Student: The target is the Retrotransposon Copia-like N-terminal domain-containing protein from Gossypium stocksii.

Target sequence: MTVKLDEKSFFQWQQHVRLIVEGSKLLGFLDGTLPTPSRFVAAPDGTLTSNPDASMFVQQDKLLVSWLLSTISTSLLSCFTIAKTAYDVWTIVNWLFAASTSTKVSRVRHELHSVQKGEVSV

Starting nanobody: QVQLVESGGGVVQPGRSLRLSCAASGSTSGIQIMGWYRQAPGKQRELVASILIRSGSTNYADSVKGRFTISRDNSKNTMYLQMNSLKPEDTAVYYCYAFALDYYSDGSLDMENYWGQGTQVTVSS

Computed backbone of the complex, before any changes:
């Protein structure tokens, strides 16, 4: 069971996600340190073939995205429609809550509060 | 530190086009999101367009979809906003924006918002 991300749980959520992905050796998907494998590799005869490492990478990333999104409160999910990777989800979360870690950018927090109510069409 | 410099603003007639540029310099390796905000007189600053640096995914305000296009030249750390079919409602100061994440060895991270000085766009007959 994971902490759900909302305006009050960001630090707890961030800590929990980090611990899970570190324990699963998946942190490189979040922080971008795991390089994306080439889609193709040269076969011994010089022809290009699909790289199974790229397929594995995409599969693992999609599972991580699915899990991350399941930990995010419904009121915030509209902020992640452009996210394609776990890296994207992680980046957007940290961007949305940057003001809550400092006194900057109160406008983003205001928009989150106005959307999180069940009154918006989500 | 990151410095953002906008250019390309000006006065144009309705229906015309402008292209804004934003050059990023300094410690740019941590930049994860770039985008454009605008602020009309007496209004709050609003997001116009953004691009996720790694994936290239773009997002637009509803008021500019189909008319504006954000793009990047990765080799030059330059972002563009192509603004077509300009309307008087697009009159504002346009700000280049960047969001950066920096990681420390203990897994903690630092988050920074960077803003350009702004470039005026005026759409009037």

Tutor: Every structure and binding outcome we discuss is a computational prediction, not a measurement.

Student: Numbering each chain sequentially, what does the binder substitution S57Y do?

Tutor: It leaves predicted binding about the same, so the starting design remains the current lead. In CDR2, S57 rests against target I82 and hydrogen-bonds to its backbone. Tyrosine leans on target K84 instead, the pose shifts, and binder N59 leaves I82. The new contact may offset those losses.

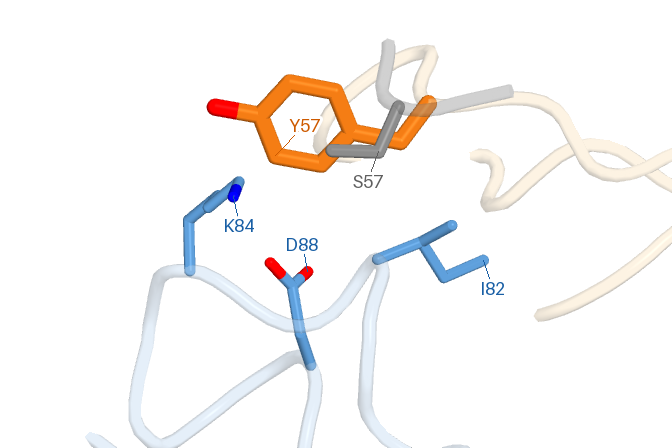
S57Y, with the old side chain gray, the new one orange, and target I82, K84 and D88 blue. Throughout, dashed lines are the polar contacts of just the one model drawn; the text goes by what most predictions agree on, which may be fewer bonds.

Student: What about L109Q in CDR3?

Tutor: L109Q is predicted to bind better and becomes the current lead. Leucine only grazes target Q14, W90 and N94, whereas glutamine hydrogen-bonds to target R18 and N94, suggesting that an amide suits this polar patch. Elsewhere, binder Y103 gains packing against target W90, while binder Q32 loses its packing against target Y87.

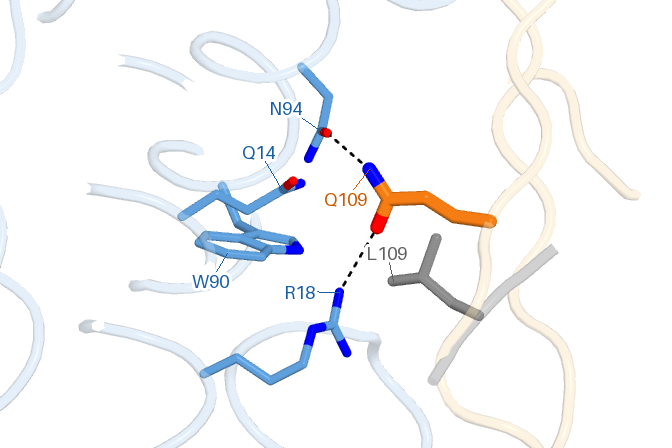
L109Q beside target Q14, R18, W90 and N94.

Student: How does S57N fare?

Tutor: It is a poorer predicted binder, so serine stays. Asparagine keeps the backbone hydrogen bond to target I82, but the binder shifts and neither it nor binder N59 packs there. Binder S55 also loses its hydrogen bond to target D88. That bond survives the harmless S57Y, so its loss may be the difference.

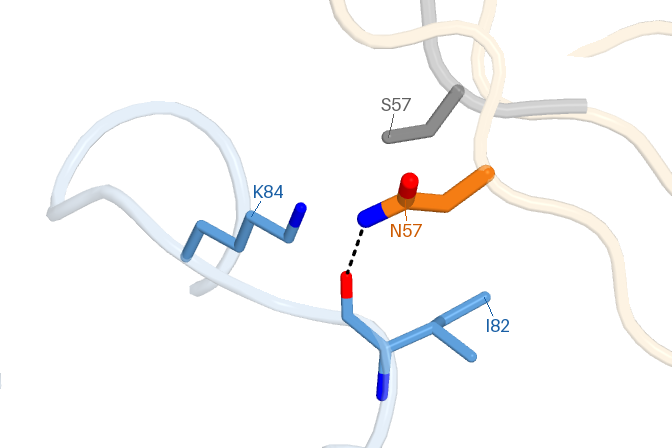
S57N near target I82 and K84.

Student: And changing that nearby serine, with S55K?

Tutor: By the model, S55K is far less likely to bind. Serine's small hydroxyl bonds to target D88, but with lysine no reliable pose emerges. Although lysine's charge complements aspartate, its long chain probably doesn't fit here.

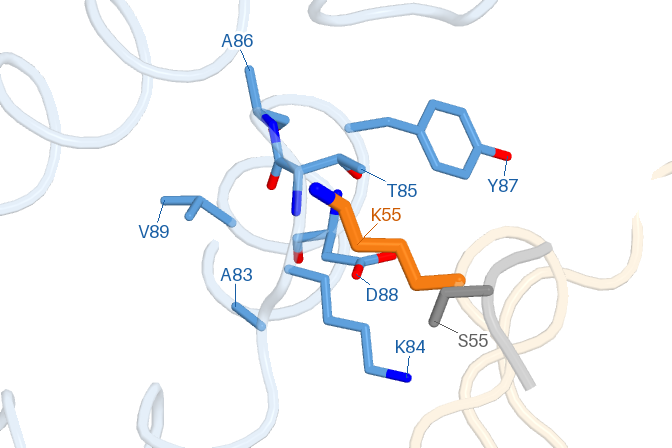
S55K overlaid on the earlier pose, with target residues including K84, Y87 and D88.

Student: What happens with F99Q in CDR3?

Tutor: It is predicted to bind far worse. The phenylalanine lies against N94, W95 and A98 on a target helix, and the glutamine variant has no convincing placement. A flexible, polar amide is presumably a poor replacement for that broad nonpolar face.

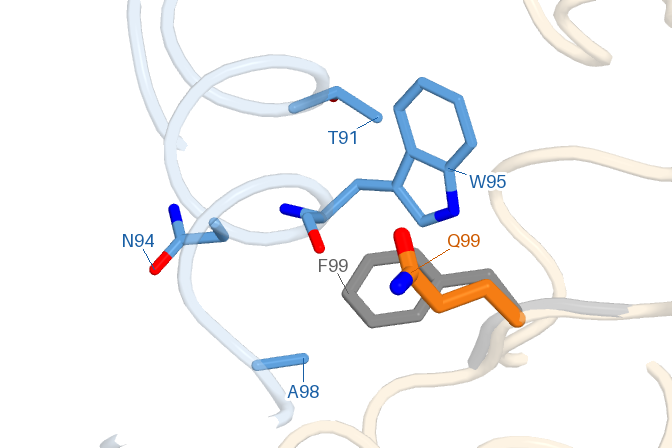
F99Q overlaid on the earlier pose, with target T91, N94, W95 and A98.

Student: What does R54W do in CDR2?

Tutor: It makes a far poorer predicted binder. Arginine hydrogen-bonds to the backbone of target G32 and lies along target Y87. With tryptophan, the model cannot place the binder confidently. The rigid rings likely cannot reproduce arginine's flexible reach and hydrogen-bonding tip.

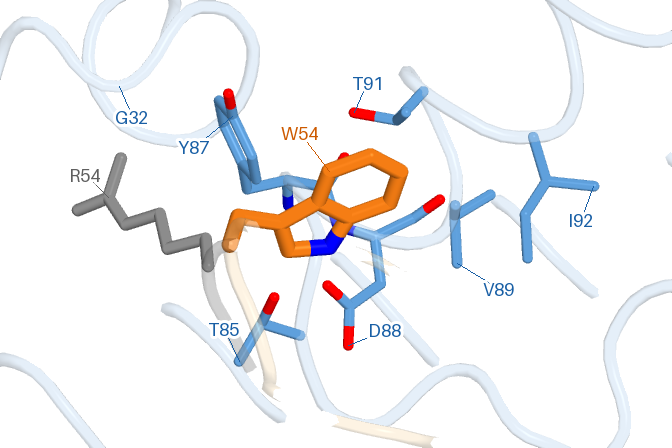
R54W overlaid on the earlier pose, with target residues including G32, Y87 and D88.

Student: How does the round with F99G go?

Tutor: This variant is far less likely to bind, by the model, and has no dependable pose. Glycine removes the side chain covering target N94, W95 and A98, which may both leave a gap and loosen CDR3.

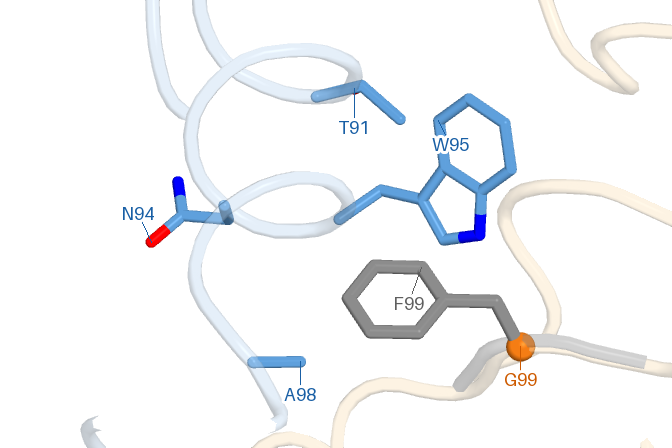
F99G overlaid on the earlier pose, with target T91, N94, W95 and A98.

Student: And Y103K, further along CDR3?

Tutor: Predicted binding is essentially unchanged, and the current lead keeps tyrosine. Y103 touches target D31 and W90 and hydrogen-bonds to W90, while lysine finds no lasting partner. The pose moves, and binder L101 and Q109 lose their contacts with target N94. The contacts don't explain why this costs so little.

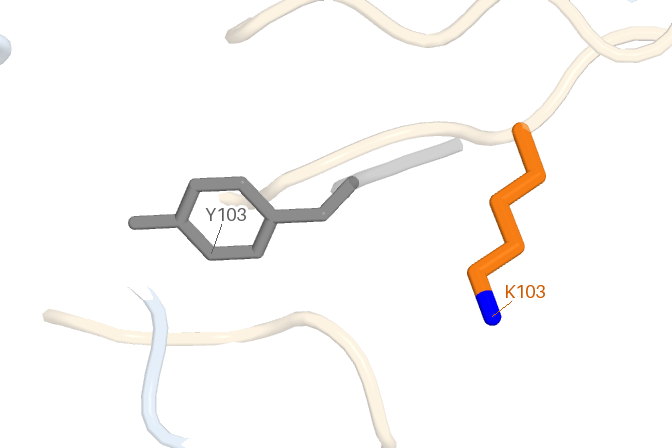
Y103K, with the old binder overlaid on the new pose and no target residue near enough to draw.

Student: What about F99L?

Tutor: F99L is predicted to bind far worse, with no trustworthy pose. Leucine is hydrophobic too, so that property alone seems insufficient. The surface around target W95 may need phenylalanine's larger, flat ring.

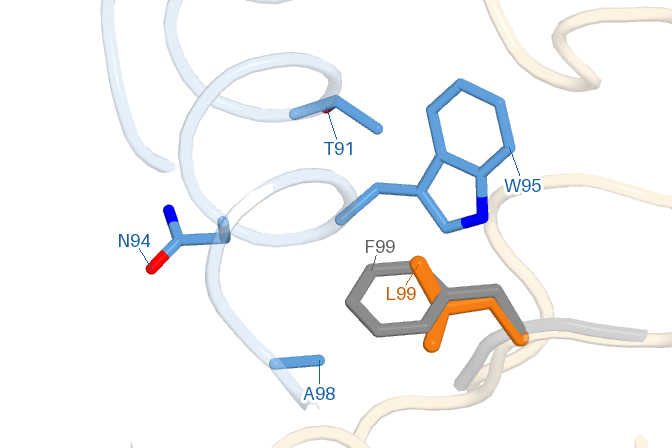
F99L overlaid on the earlier pose, with target T91, N94, W95 and A98.

Student: What comes of I33N in CDR1?

Tutor: The result is a far poorer predicted binder. Isoleucine nestles against target T91 and W95, while the asparagine variant cannot be placed reliably. Burying an amide there probably strips away its water without supplying hydrogen-bond partners.

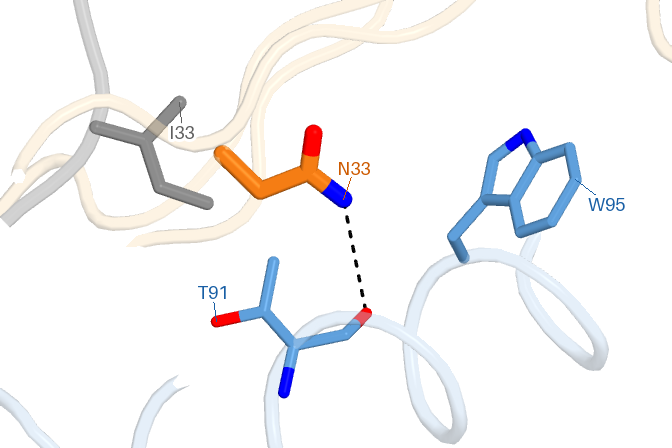
I33N beside target T91 and W95.

Student: And L52D in CDR2?

Tutor: The model makes it far less likely to bind and finds no credible pose. Leucine fits against target I82, D88 and I92. Aspartate would put a negative charge beside two hydrophobic side chains and another acid, so desolvation and repulsion are both plausible penalties.

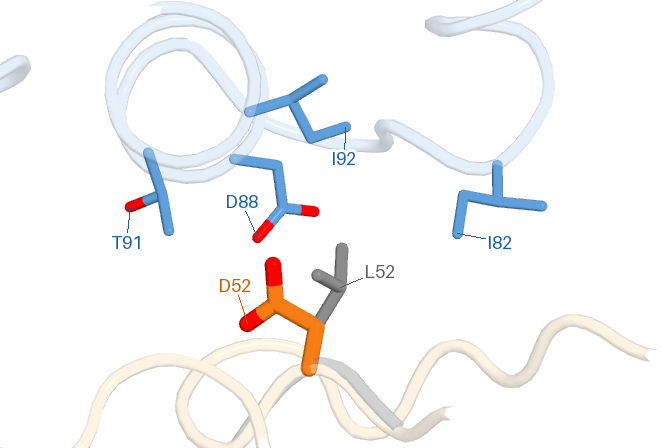
L52D overlaid on the earlier pose, with target I82, D88, T91 and I92.

Student: How does R54S compare with the current lead?

Tutor: It is predicted to bind worse and is set aside. Serine trades arginine's contacts with target G32 and Y87 for a hydrogen bond to target D88. In the shifted pose, binder Q109 gains a bond to target W90, but binder L52 leaves target I92, and binder S55 and S57 lose their bonds to target D88 and I82. The new bonds apparently cannot repay that disruption across CDR2.

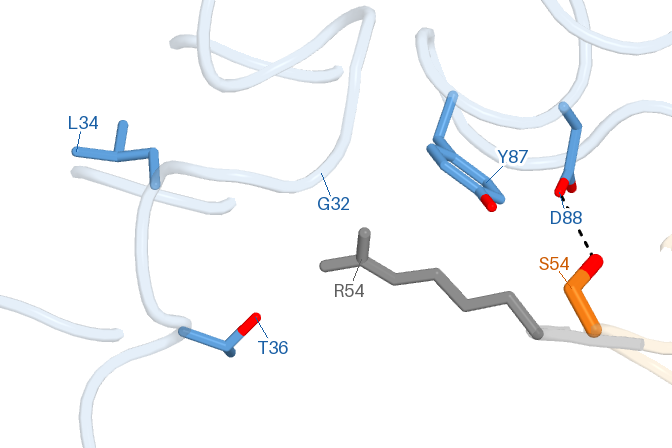
R54S with target G32, L34, T36, Y87 and D88.

Student: What does F99I give?

Tutor: It gives a far poorer predicted binder, without a reliable pose. Branched isoleucine presumably cannot lie across target N94, W95 and A98 as the ring does. Together with glutamine, glycine and leucine, it points to a need for aromatic shape.

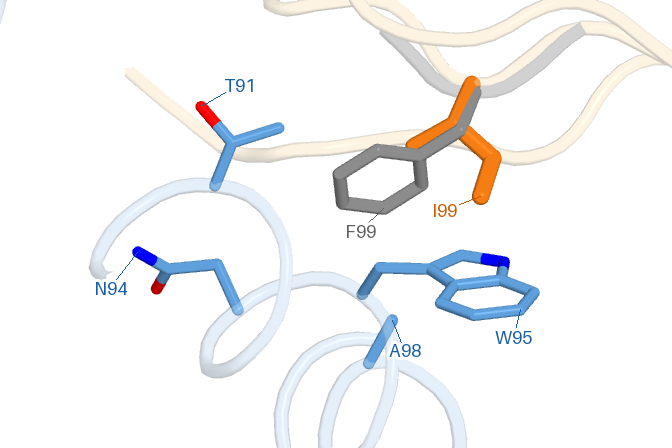
F99I overlaid on the earlier pose, with target T91, N94, W95 and A98.

Student: What about Q32A in CDR1?

Tutor: Q32A is more likely to bind, by the model, and joins L109Q in the current lead. Glutamine hydrogen-bonds to target Y87 and rests on target T91, while alanine scarcely reaches either. The contacts alone don't explain the gain. The pose shifts, so perhaps a smaller side chain lets the binder settle more comfortably.

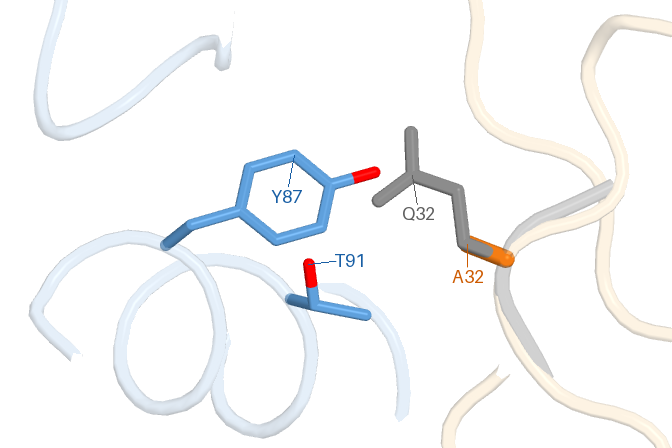
Q32A beside target Y87 and T91.

Student: How does L101I fare in CDR3?

Tutor: It is a better predicted binder and is carried into the current lead. Both isomers pack against target N94, though the pose adjusts and binder Q109 loses its hydrogen bond to target R18. No added contact accounts for the improvement, but branching nearer the backbone might favor a useful loop shape.

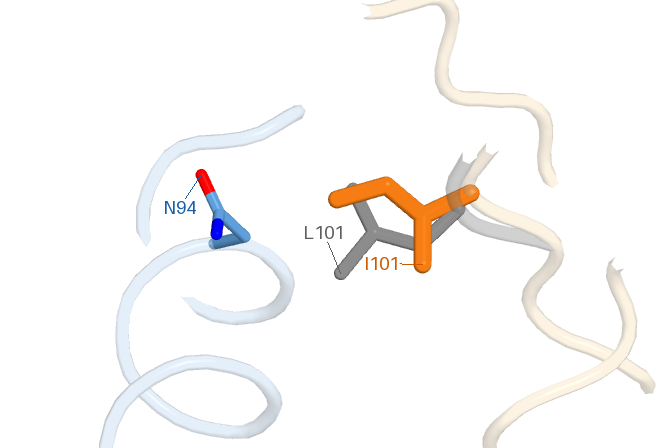
L101I beside target N94, with the old binder overlaid on the new pose.

Student: And the substitution A32D?

Tutor: A32D is predicted to bind worse, so alanine stays. Unlike alanine, aspartate packs against target Y87 and hydrogen-bonds to it. However, the pose shifts, binder L52 and S57 lose their packing against target I82, and binder Y103 swaps packing for a hydrogen bond at target W90. Both glutamine and aspartate bond to Y87 yet trail alanine, suggesting that a larger polar group here costs more than it earns.

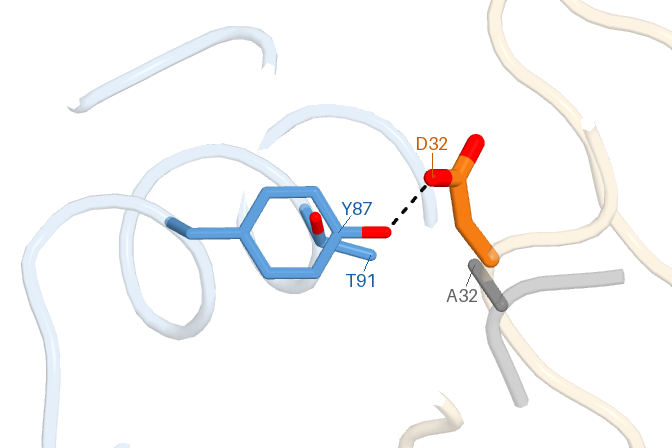
A32D beside target Y87 and T91.

Student: Where does that leave the design?

Tutor: The overall best carries Q32A, L101I and L109Q. It is predicted to bind far better than the start, with moderate confidence in the modelled interface.

Final sequence: QVQLVESGGGVVQPGRSLRLSCAASGSTSGIAIMGWYRQAPGKQRELVASILIRSGSTNYADSVKGRFTISRDNSKNTMYLQMNSLKPEDTAVYYCYAFAIDYYSDGSQDMENYWGQGTQVTVSS

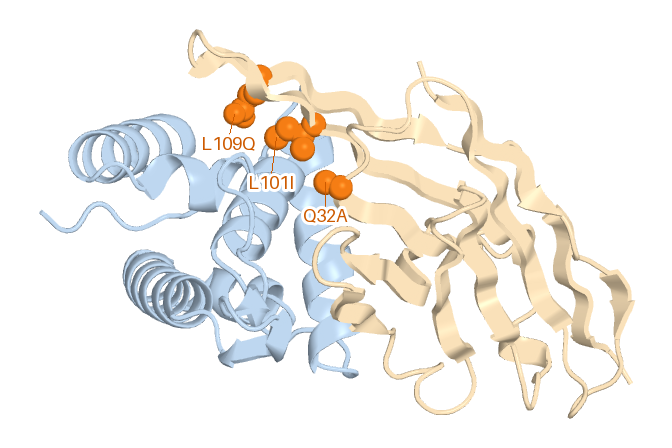
The whole final complex, with the target pale blue, the binder pale orange, and the side chains changed from the start as orange spheres.

Student: What does this target want from a binder?

Tutor: The predictions favor well-shaped hydrophobic side chains along the target helix bearing T91, I92 and W95: the binder's aromatic F99 and aliphatic I33 and L52. Binder Y97 and M111 also touch this helix, though no round tests them.

In CDR2, they favor a long R54 reaching target G32 and Y87, and a small S55 bonding to target D88. Near target N94, they prefer glutamine at binder position 109 and isoleucine at 101 over leucine. Alanine does best of the residues tried at binder position 32, while 57 tolerates tyrosine and 103 tolerates lysine.

They disfavor losing the binder's ring at 99, placing an amide at 33 or 57, an acid at 32 or 52, or lysine at 55, and replacing R54 with tryptophan or serine. Across these predictions, an added hydrogen bond is no sure gain when the packing around it suffers.